Antibody Fv design against a SiaC family protein

The target is a SiaC family regulatory phosphoprotein domain-containing protein from Desulfobacterales, possibly a single domain of it. The site is mostly helical, with adjoining loops, and mixes acidic and hydrophobic residues.

Target sequence: MDNLNIQQTENSLAVSFNATSGVMRVEGVSYPEDPMVFFVSLKTWLRDYMAKIRGPLTLDLKLDYLNSSSTKCLLDFIETLEDYHNNGADVKINWYYDEDDDNIEEMGEDLAEDLSVPFNLIVC

Starting Fv: VH: QVQLVQSGAELKKPGSSVKVSCKASGYDSKTMQRNWVKQAPGQGLEWIGRILRLFMLDHYNQDFKDKATLTVDKSTNTAYMELSSLRSEDTAVYYCARSQKRSFPDWGQGTLVTVSS VL: DIQMTQSPSTLSASVGDRVTITCKASENIGYKLSWYQQKPGKAPKLLIYGNYTKATGVPSRFSGSGSGTDFTLTISSLQPDDFATYYCGQSKLYFVTFGQGTKVEVK

Folding the sequences together gives this model.
């Protein structure tokens, strides 16, 4: 299956999903007019990977800002990964934050408390 | 061994407001994720909301978004729920609970709020 | 809004009985189902989370099963301490909905 690459725009995320390594990278900001349309591509790739490759997955998140509709889409994506992990797959999430950004660190800590997936907070 | 200690019972008149506190101790997590749950006399459990600091996410049960305001004081590790424009239907025991793994392993003792004229 | 429907609302049982309580979600919630026990005047107590994982200190006679939309709490041999009200709760997408409760009382 093909890799997924989407270039960052002023209001939408950079995406780099690698089918060979199982590394999914998402970075930047998201406040597009229709985030559900944007996230369909990410969800389709994820479901294809889980169906065809069935390998380990790593989600690297370096987020600056998401609006509420984008956040709901991201949480749905993360819950799909959590379900995959709960069914026996090797999944981990890496949450990147800048050293001086307490807000992004705290957001990652909130997610880590509730998720059953291995979740690493990484300062950069 | 998380412990959640809530403020004492309140007797209120209709139209007033009340602020219930929930102090956490016994853990060193940076998260202040406390949930609030209503239980009216003889009734079941109803989730009110939580403070989730994940971007612009709505964290209230829609039925309570105009009734309850949730806040946190990080310096004292204390969560607050303020109920406004109290009515007799707001008479209930209110619990705070800590979420972990999508469940509530730790609960406060409950705070009875009675609204009567 | 995800509705959780418990049955039965009330159940009369004797010590030693096998007790089964069911909970149905209005949509697929995966494994995001918890069970709570509550006694009069007390806060709820977590019994099971993630559908089938027992919380710390919960006796082995309690078990959870099911997935998706249909879930079951089983008490294999009811003890005197088990007369209480039981609630299921779901937490998909960080919203929480409880079932209406099942009171287990002395026959």
């Amino acid at each position: 299956m093909d890799n997924l690459n989407i270039q960052q725009t002023e209001n939408s995320l950079a995406v780099s999903f690698n089918a060979t390594s199982g590394v999914m990278r998402v970075e930047g900001v998201s406040y597009p007019e229709d985030p559900m349309v944007f996230f369909v591509s990410l969800k389709t790739w994820l479901r294809d990977y889980m169906a065809k490759i069935r390998g380990p997955l790593t989600l690297d998140l370096k987020l600056d800002y998401l609006n509420s509709s984008s956040t709901k889409c991201l949480l749905d994506f993360i819950e799909t990964l959590e379900d995959y992990h709960n069914n026996g797959a090797d999944v981990k999430i890496n949450w990147y934050y800048d050293e001086d950004d307490d807000n992004i660190e705290e957001m990652g800590e909130d997610l880590a408390e509730d998720l059953s997936v291995p979740f690493n907070l990484i300062v950069c | 061994q998380v412990q959640l200690v809530q403020s004492g019972a309140e007797l209120k008149k209709p139209g007033s407001s009340v602020k219930v506190s929930c102090k956490a101790s016994g853990y060193d997590s940076k998260t202040m994720q406390r949930n609030w749950v209503k239980q009216a006399p003889g009734q079941g459990l109803e989730w009110i909301g939580r403070i989730l600091r994940l971007f612009m996410l709505d964290h209230y049960n829609q039925d309570f978004k105009d009734k309850a305001t949730l806040t946190v004081d990080k310096s004292t590790n204390t969560a607050y729920m303020e109920l406004s424009s109290l009515r007799s239907e707001d008479t209930a025991v209110y619990y705070c609970a800590r979420s972990q793994k999508r469940s509530f392993p730790d609960w406060g003792q409950g705070t009875l709020v009675t609204v009567s004229s | 809004d995800i509705q959780m429907t418990q049955s039965p609302s009330t159940l009369s049982a004797s010590v030693g009985d096998r007790v089964t309580i069911t909970c149905k979600a209005s949509e697929n919630i995966g494994y995001k189902l918890s069970w709570y026990q509550q006694k009069p005047g007390k806060a709820p107590k977590l019994l099971i989370y993630g559908n089938y994982t027992k919380a710390t200190g919960v006796p082995s006679r309690f078990s959870g099963s099911g997935s998706g939309t249909d879930f079951t709490l089983t008490i294999s041999s009811l003890q005197p301490d088990d007369f209480a009200t039981y609630y299921c709760g779901q937490s998909k997408l960080y919203f929480v909905t409880f079932g209406q409760g099942t009171k287990v009382e002395v026959k």

All structures and binding effects here, however plausible, are computed rather than measured. Binder residues carry VH or VL and are numbered sequentially along each chain; unprefixed residues are the target's. Each variant is compared with the parent sequence, the best design up to that point.

The predicted verdict on VH L52->I with VH R53->S is steady binding, so the parent stays. In CDR-H2, isoleucine rests against D110 as leucine does. Serine gives up arginine's salt bridges to E106 and D110, but hydrogen-bonds to E106 and keeps the backbone bond to D110, which may be compensation enough.

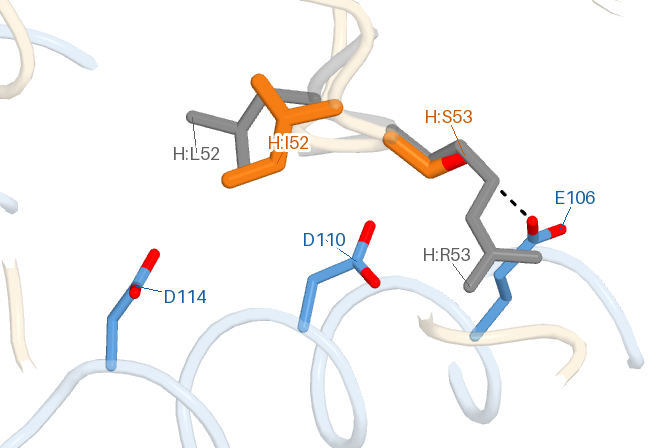
VH R53->S and VH L52->I near E106, D110 and D114, with old side chains gray, new ones orange and target residues blue. The close-ups each come from a single predicted structure, whose polar contacts are dashed; a bond that most other predictions lack is treated as absent in the text.

If we introduce VL K92->Q and VL Y94->S, we see much tighter predicted binding, and this becomes the parent sequence. In CDR-L3, glutamine settles against E79, which lysine only grazes. Serine loses tyrosine's contacts with L111 and D114, stays on L75 and adds a hydrogen bond to D76. The pose shifts, perhaps because the smaller side chain lets the loop reseat, but neither mutation can be credited alone.

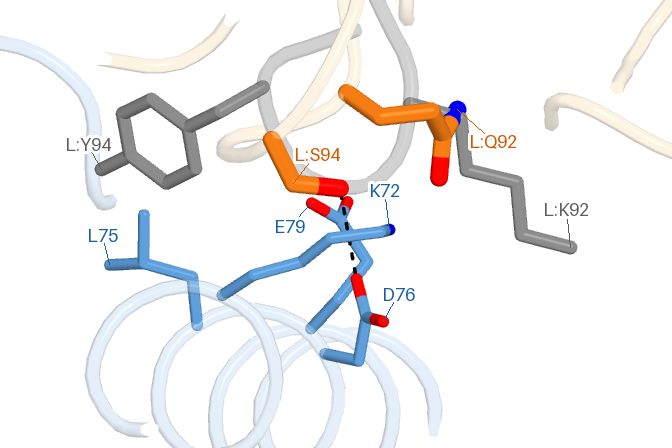
VL Y94->S and VL K92->Q near K72, L75, D76 and E79, with the old binder laid onto the new pose.

Predicted affinity for VH L54->Y with VL L93->F is badly compromised, and the parent stands. Tyrosine keeps leucine's contact with E106 but loses N103. Phenylalanine reaches L111 but lets go of I78. A rigid ring may fit this hydrophobic patch less well than leucine, though either mutation could be responsible.

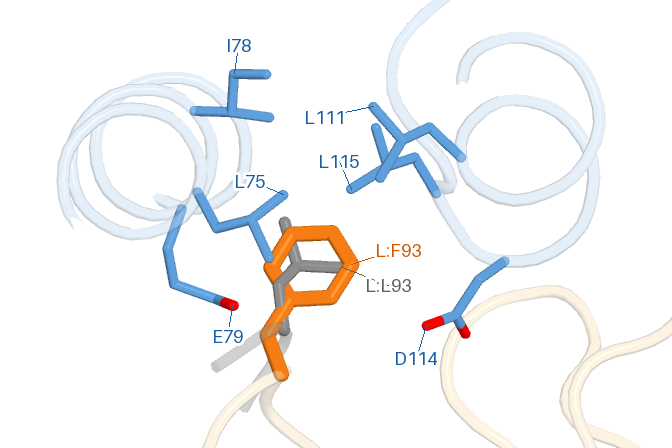
VL L93->F among L75, I78, E79, L111, D114 and L115.

The VH R102->Y variant is dropped, as it is predicted to bind far worse. The CDR-H3 arginine forms salt bridges with E79 and E82 and hydrogen-bonds to D114. Tyrosine hydrogen-bonds to E82 and lies against D114 and L115, but has no charge, which probably matters in such acidic surroundings.

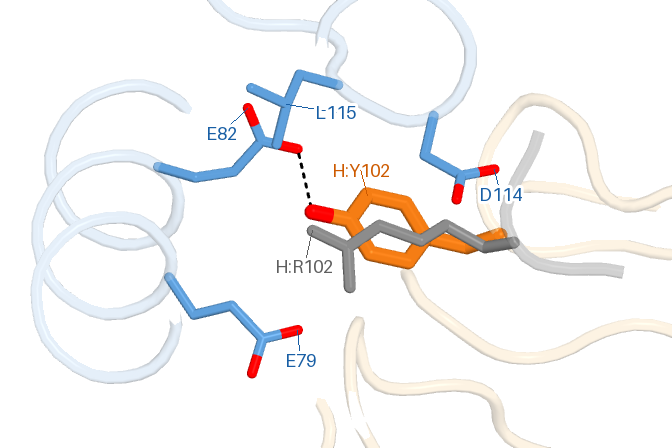
VH R102->Y beside E79, E82, D114 and L115.

Given VH L54->N and VH R102->N, the binder will likely bind far worse, so neither is kept. Asparagine at VH 54 loses leucine's packing against N103 and E106. At VH 102 it hydrogen-bonds to E82, S116 and the D114 backbone, but the salt bridges vanish and the pose shifts. This again suggests that neutral hydrogen bonds cannot replace the charge, although both mutations may contribute.

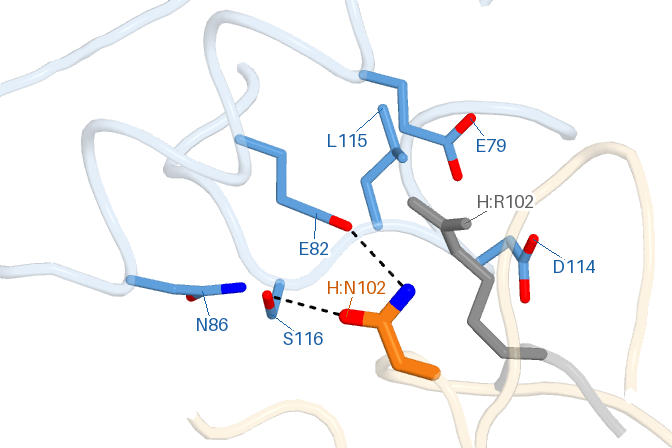
VH R102->N near E79, E82, N86, D114, L115 and S116.

VH L57->V with VL L93->T makes a worse binder in the prediction and is set aside. Valine keeps T71 and trades N67 and M107 for K72. Threonine retains L75 and the backbone bond to E79 but no longer reaches I78 or L115. That lost hydrophobic packing is a plausible, unconfirmed cause.

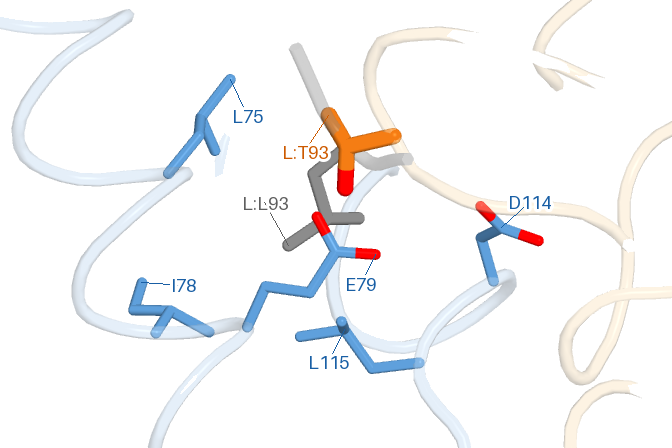
VL L93->T facing L75, I78, E79, D114 and L115.

The computed verdict on VH F55->W with VH S99->A is worsened binding, leaving the parent unchanged. Tryptophan adds Y65 and N103 to phenylalanine's contact with M107, while alanine loses serine's marginal touch on D114. Elsewhere, framework residue VH K74 loses its hydrogen bond to N103 and VL S94 leaves L75. The contacts do not clearly explain the decline.

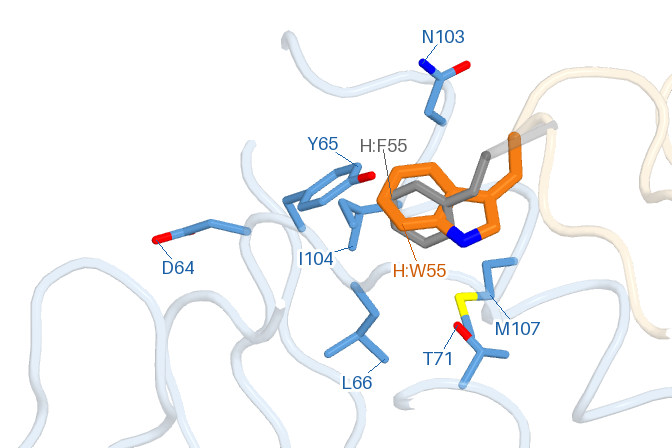
VH F55->W near D64, Y65, L66, T71, N103, I104 and M107.

If we introduce VL G30->Y, we expect tighter binding, and the mutation joins the parent sequence. Glycine at this CDR-L1 position makes no lasting contact. Tyrosine lies across D83, N86 and N87 and hydrogen-bonds to N87, while its neighbour VL Y31 gains N86. A ring with a polar tip seems well suited to covering this polar stretch of helix.

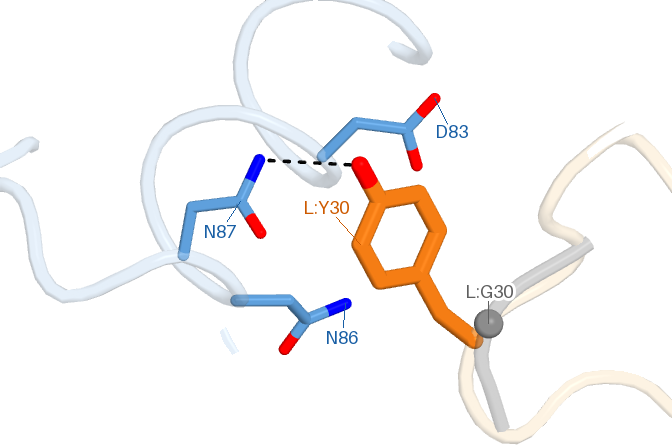
VL G30->Y beside D83, N86 and N87.

Modelled affinity for VH L54->F with VH K101->N is essentially unaltered, and neither is carried forward. Phenylalanine contacts N103 in place of leucine's I104 and M107, while VH F55 picks up M107, possibly offsetting the loss. Asparagine gives up lysine's backbone hydrogen bond to D114 and only brushes that residue and E113.

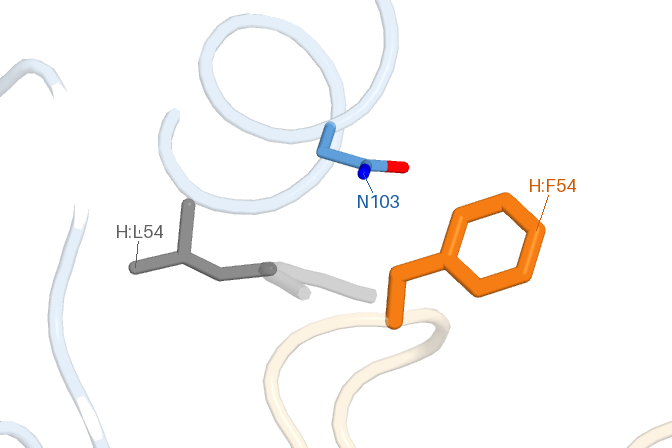
VH L54->F beside N103, with the old binder laid onto the new pose.

The variant with VH R53->N and VH R102->V is dropped, with far worse binding predicted. It removes the arginines that pair with D110 and E79. The complex cannot be modelled with confidence, so the new contacts are unknown. Since serine is tolerated at VH 53 in an earlier variant, VH 102 is the likelier source of the loss.

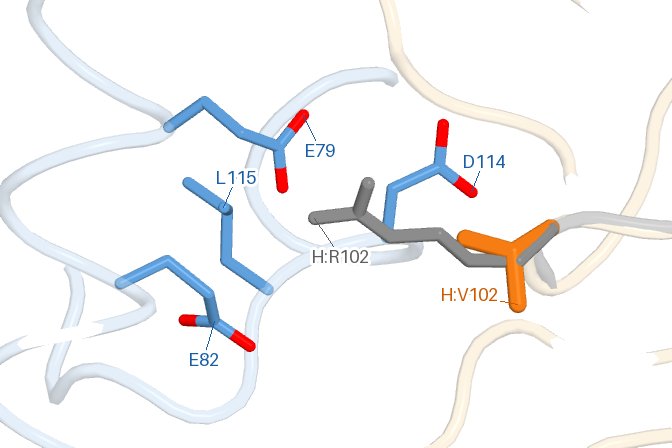
VH R102->V near E79, E82, D114 and L115, with the variant laid onto the earlier design's pose.

Given VH F55->L, the binder will likely bind about the same, so the parent stays. Phenylalanine lies along the loop at D64, Y65 and L66, whereas leucine finds no stable contact. VH R53 also loses its salt bridge to D110, while VH L52 moves against that residue. These contacts appear to contribute little overall.

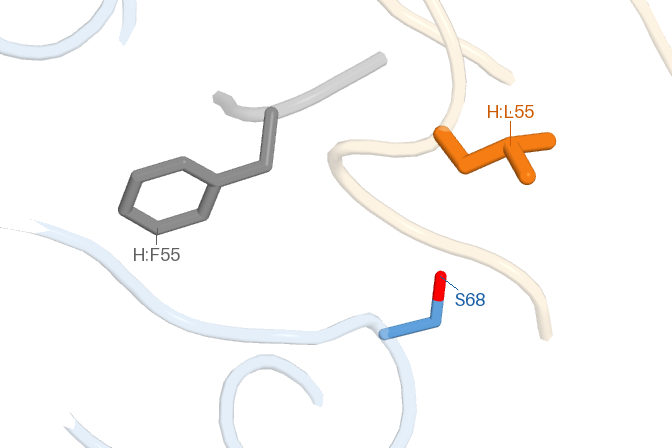
VH F55->L near S68, with the old binder laid onto the new pose.

VL Y30->V gives a worse binder in the prediction, and tyrosine is retained. Valine touches only N86, losing D83 and the packing and hydrogen bond at N87. Together with glycine, this suggests the position benefits from tyrosine's reach and perhaps its hydroxyl.

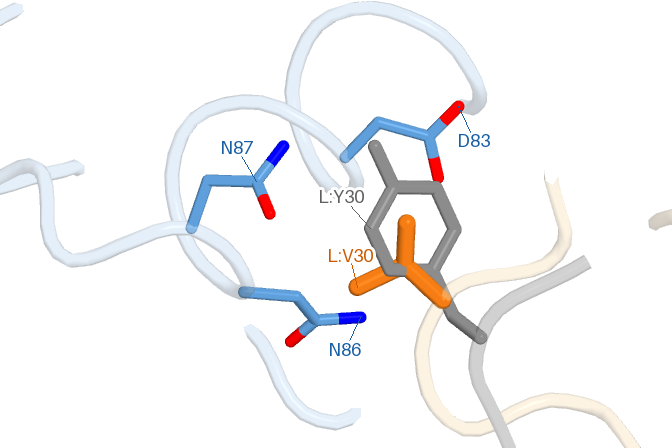
VL Y30->V facing D83, N86 and N87.

The predicted verdict on VH L57->D is steady binding, and the parent is kept. Aspartate holds leucine's contact with S68 but loses N67. Elsewhere VH F55 gains T71 and VH R102 regains its salt bridge to E82. This polar edge of the site apparently does not need a hydrophobic partner.

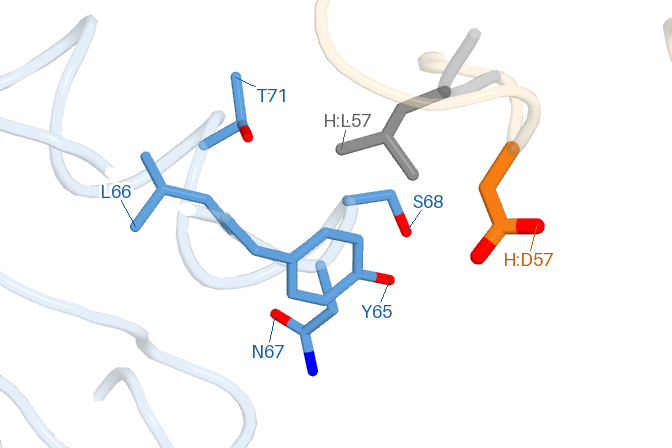
VH L57->D near Y65, L66, N67, S68 and T71.

If we introduce VH F55->I and VL K32->H, we see looser predicted binding, and both are discarded. Isoleucine loses the D64 to L66 loop, as leucine does. Histidine, shorter than lysine and mostly uncharged, gives up salt bridges to E79 and D83 and merely skims the helix. Because losing the loop is tolerated with leucine, the missing charge is the more probable cause.

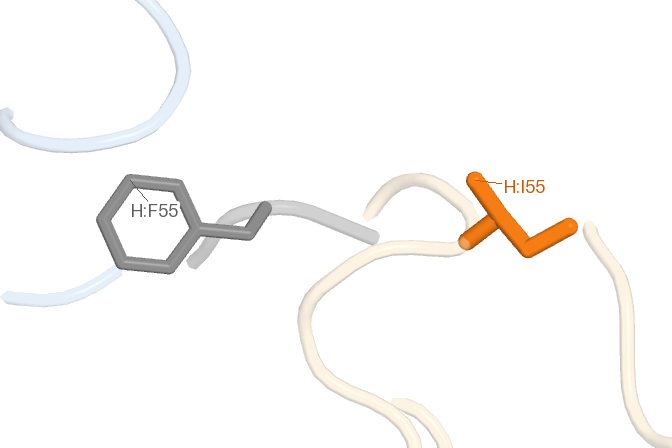
VH F55->I, with the old binder laid onto the new pose and no target residue close enough to draw.

The best design carries VL G30->Y, VL K92->Q and VL Y94->S, with VH unchanged. It is predicted to bind far better than the starting Fv, and its interface is modelled with confidence.

Final Fv: VH: QVQLVQSGAELKKPGSSVKVSCKASGYDSKTMQRNWVKQAPGQGLEWIGRILRLFMLDHYNQDFKDKATLTVDKSTNTAYMELSSLRSEDTAVYYCARSQKRSFPDWGQGTLVTVSS VL: DIQMTQSPSTLSASVGDRVTITCKASENIYYKLSWYQQKPGKAPKLLIYGNYTKATGVPSRFSGSGSGTDFTLTISSLQPDDFATYYCGQSQLSFVTFGQGTKVEVK

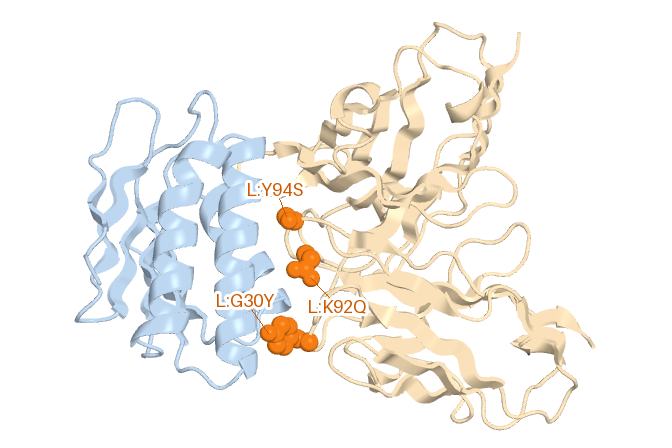
The whole final complex, with the target pale blue, the binder pale orange and side chains that differ from the start as orange spheres.

Against this target, the predictions favor positive charge facing the acidic helix around E79, E82 and D83: arginine at VH 102 and, less certainly, lysine at VL 32. They favor tyrosine at VL 30, covering D83, N86 and N87. In CDR-L3 they favor glutamine at VL 92 together with a small polar serine at VL 94, probably flanking a leucine at VL 93 that fills the patch formed by L75, I78, L111 and L115. CDR-H2 looks more forgiving, accepting several substitutions without predicted gain. The changes to avoid are neutral residues at VH 102, small ones at VL 30 and, on the evidence of paired mutations only, an aromatic or short polar residue at VL 93.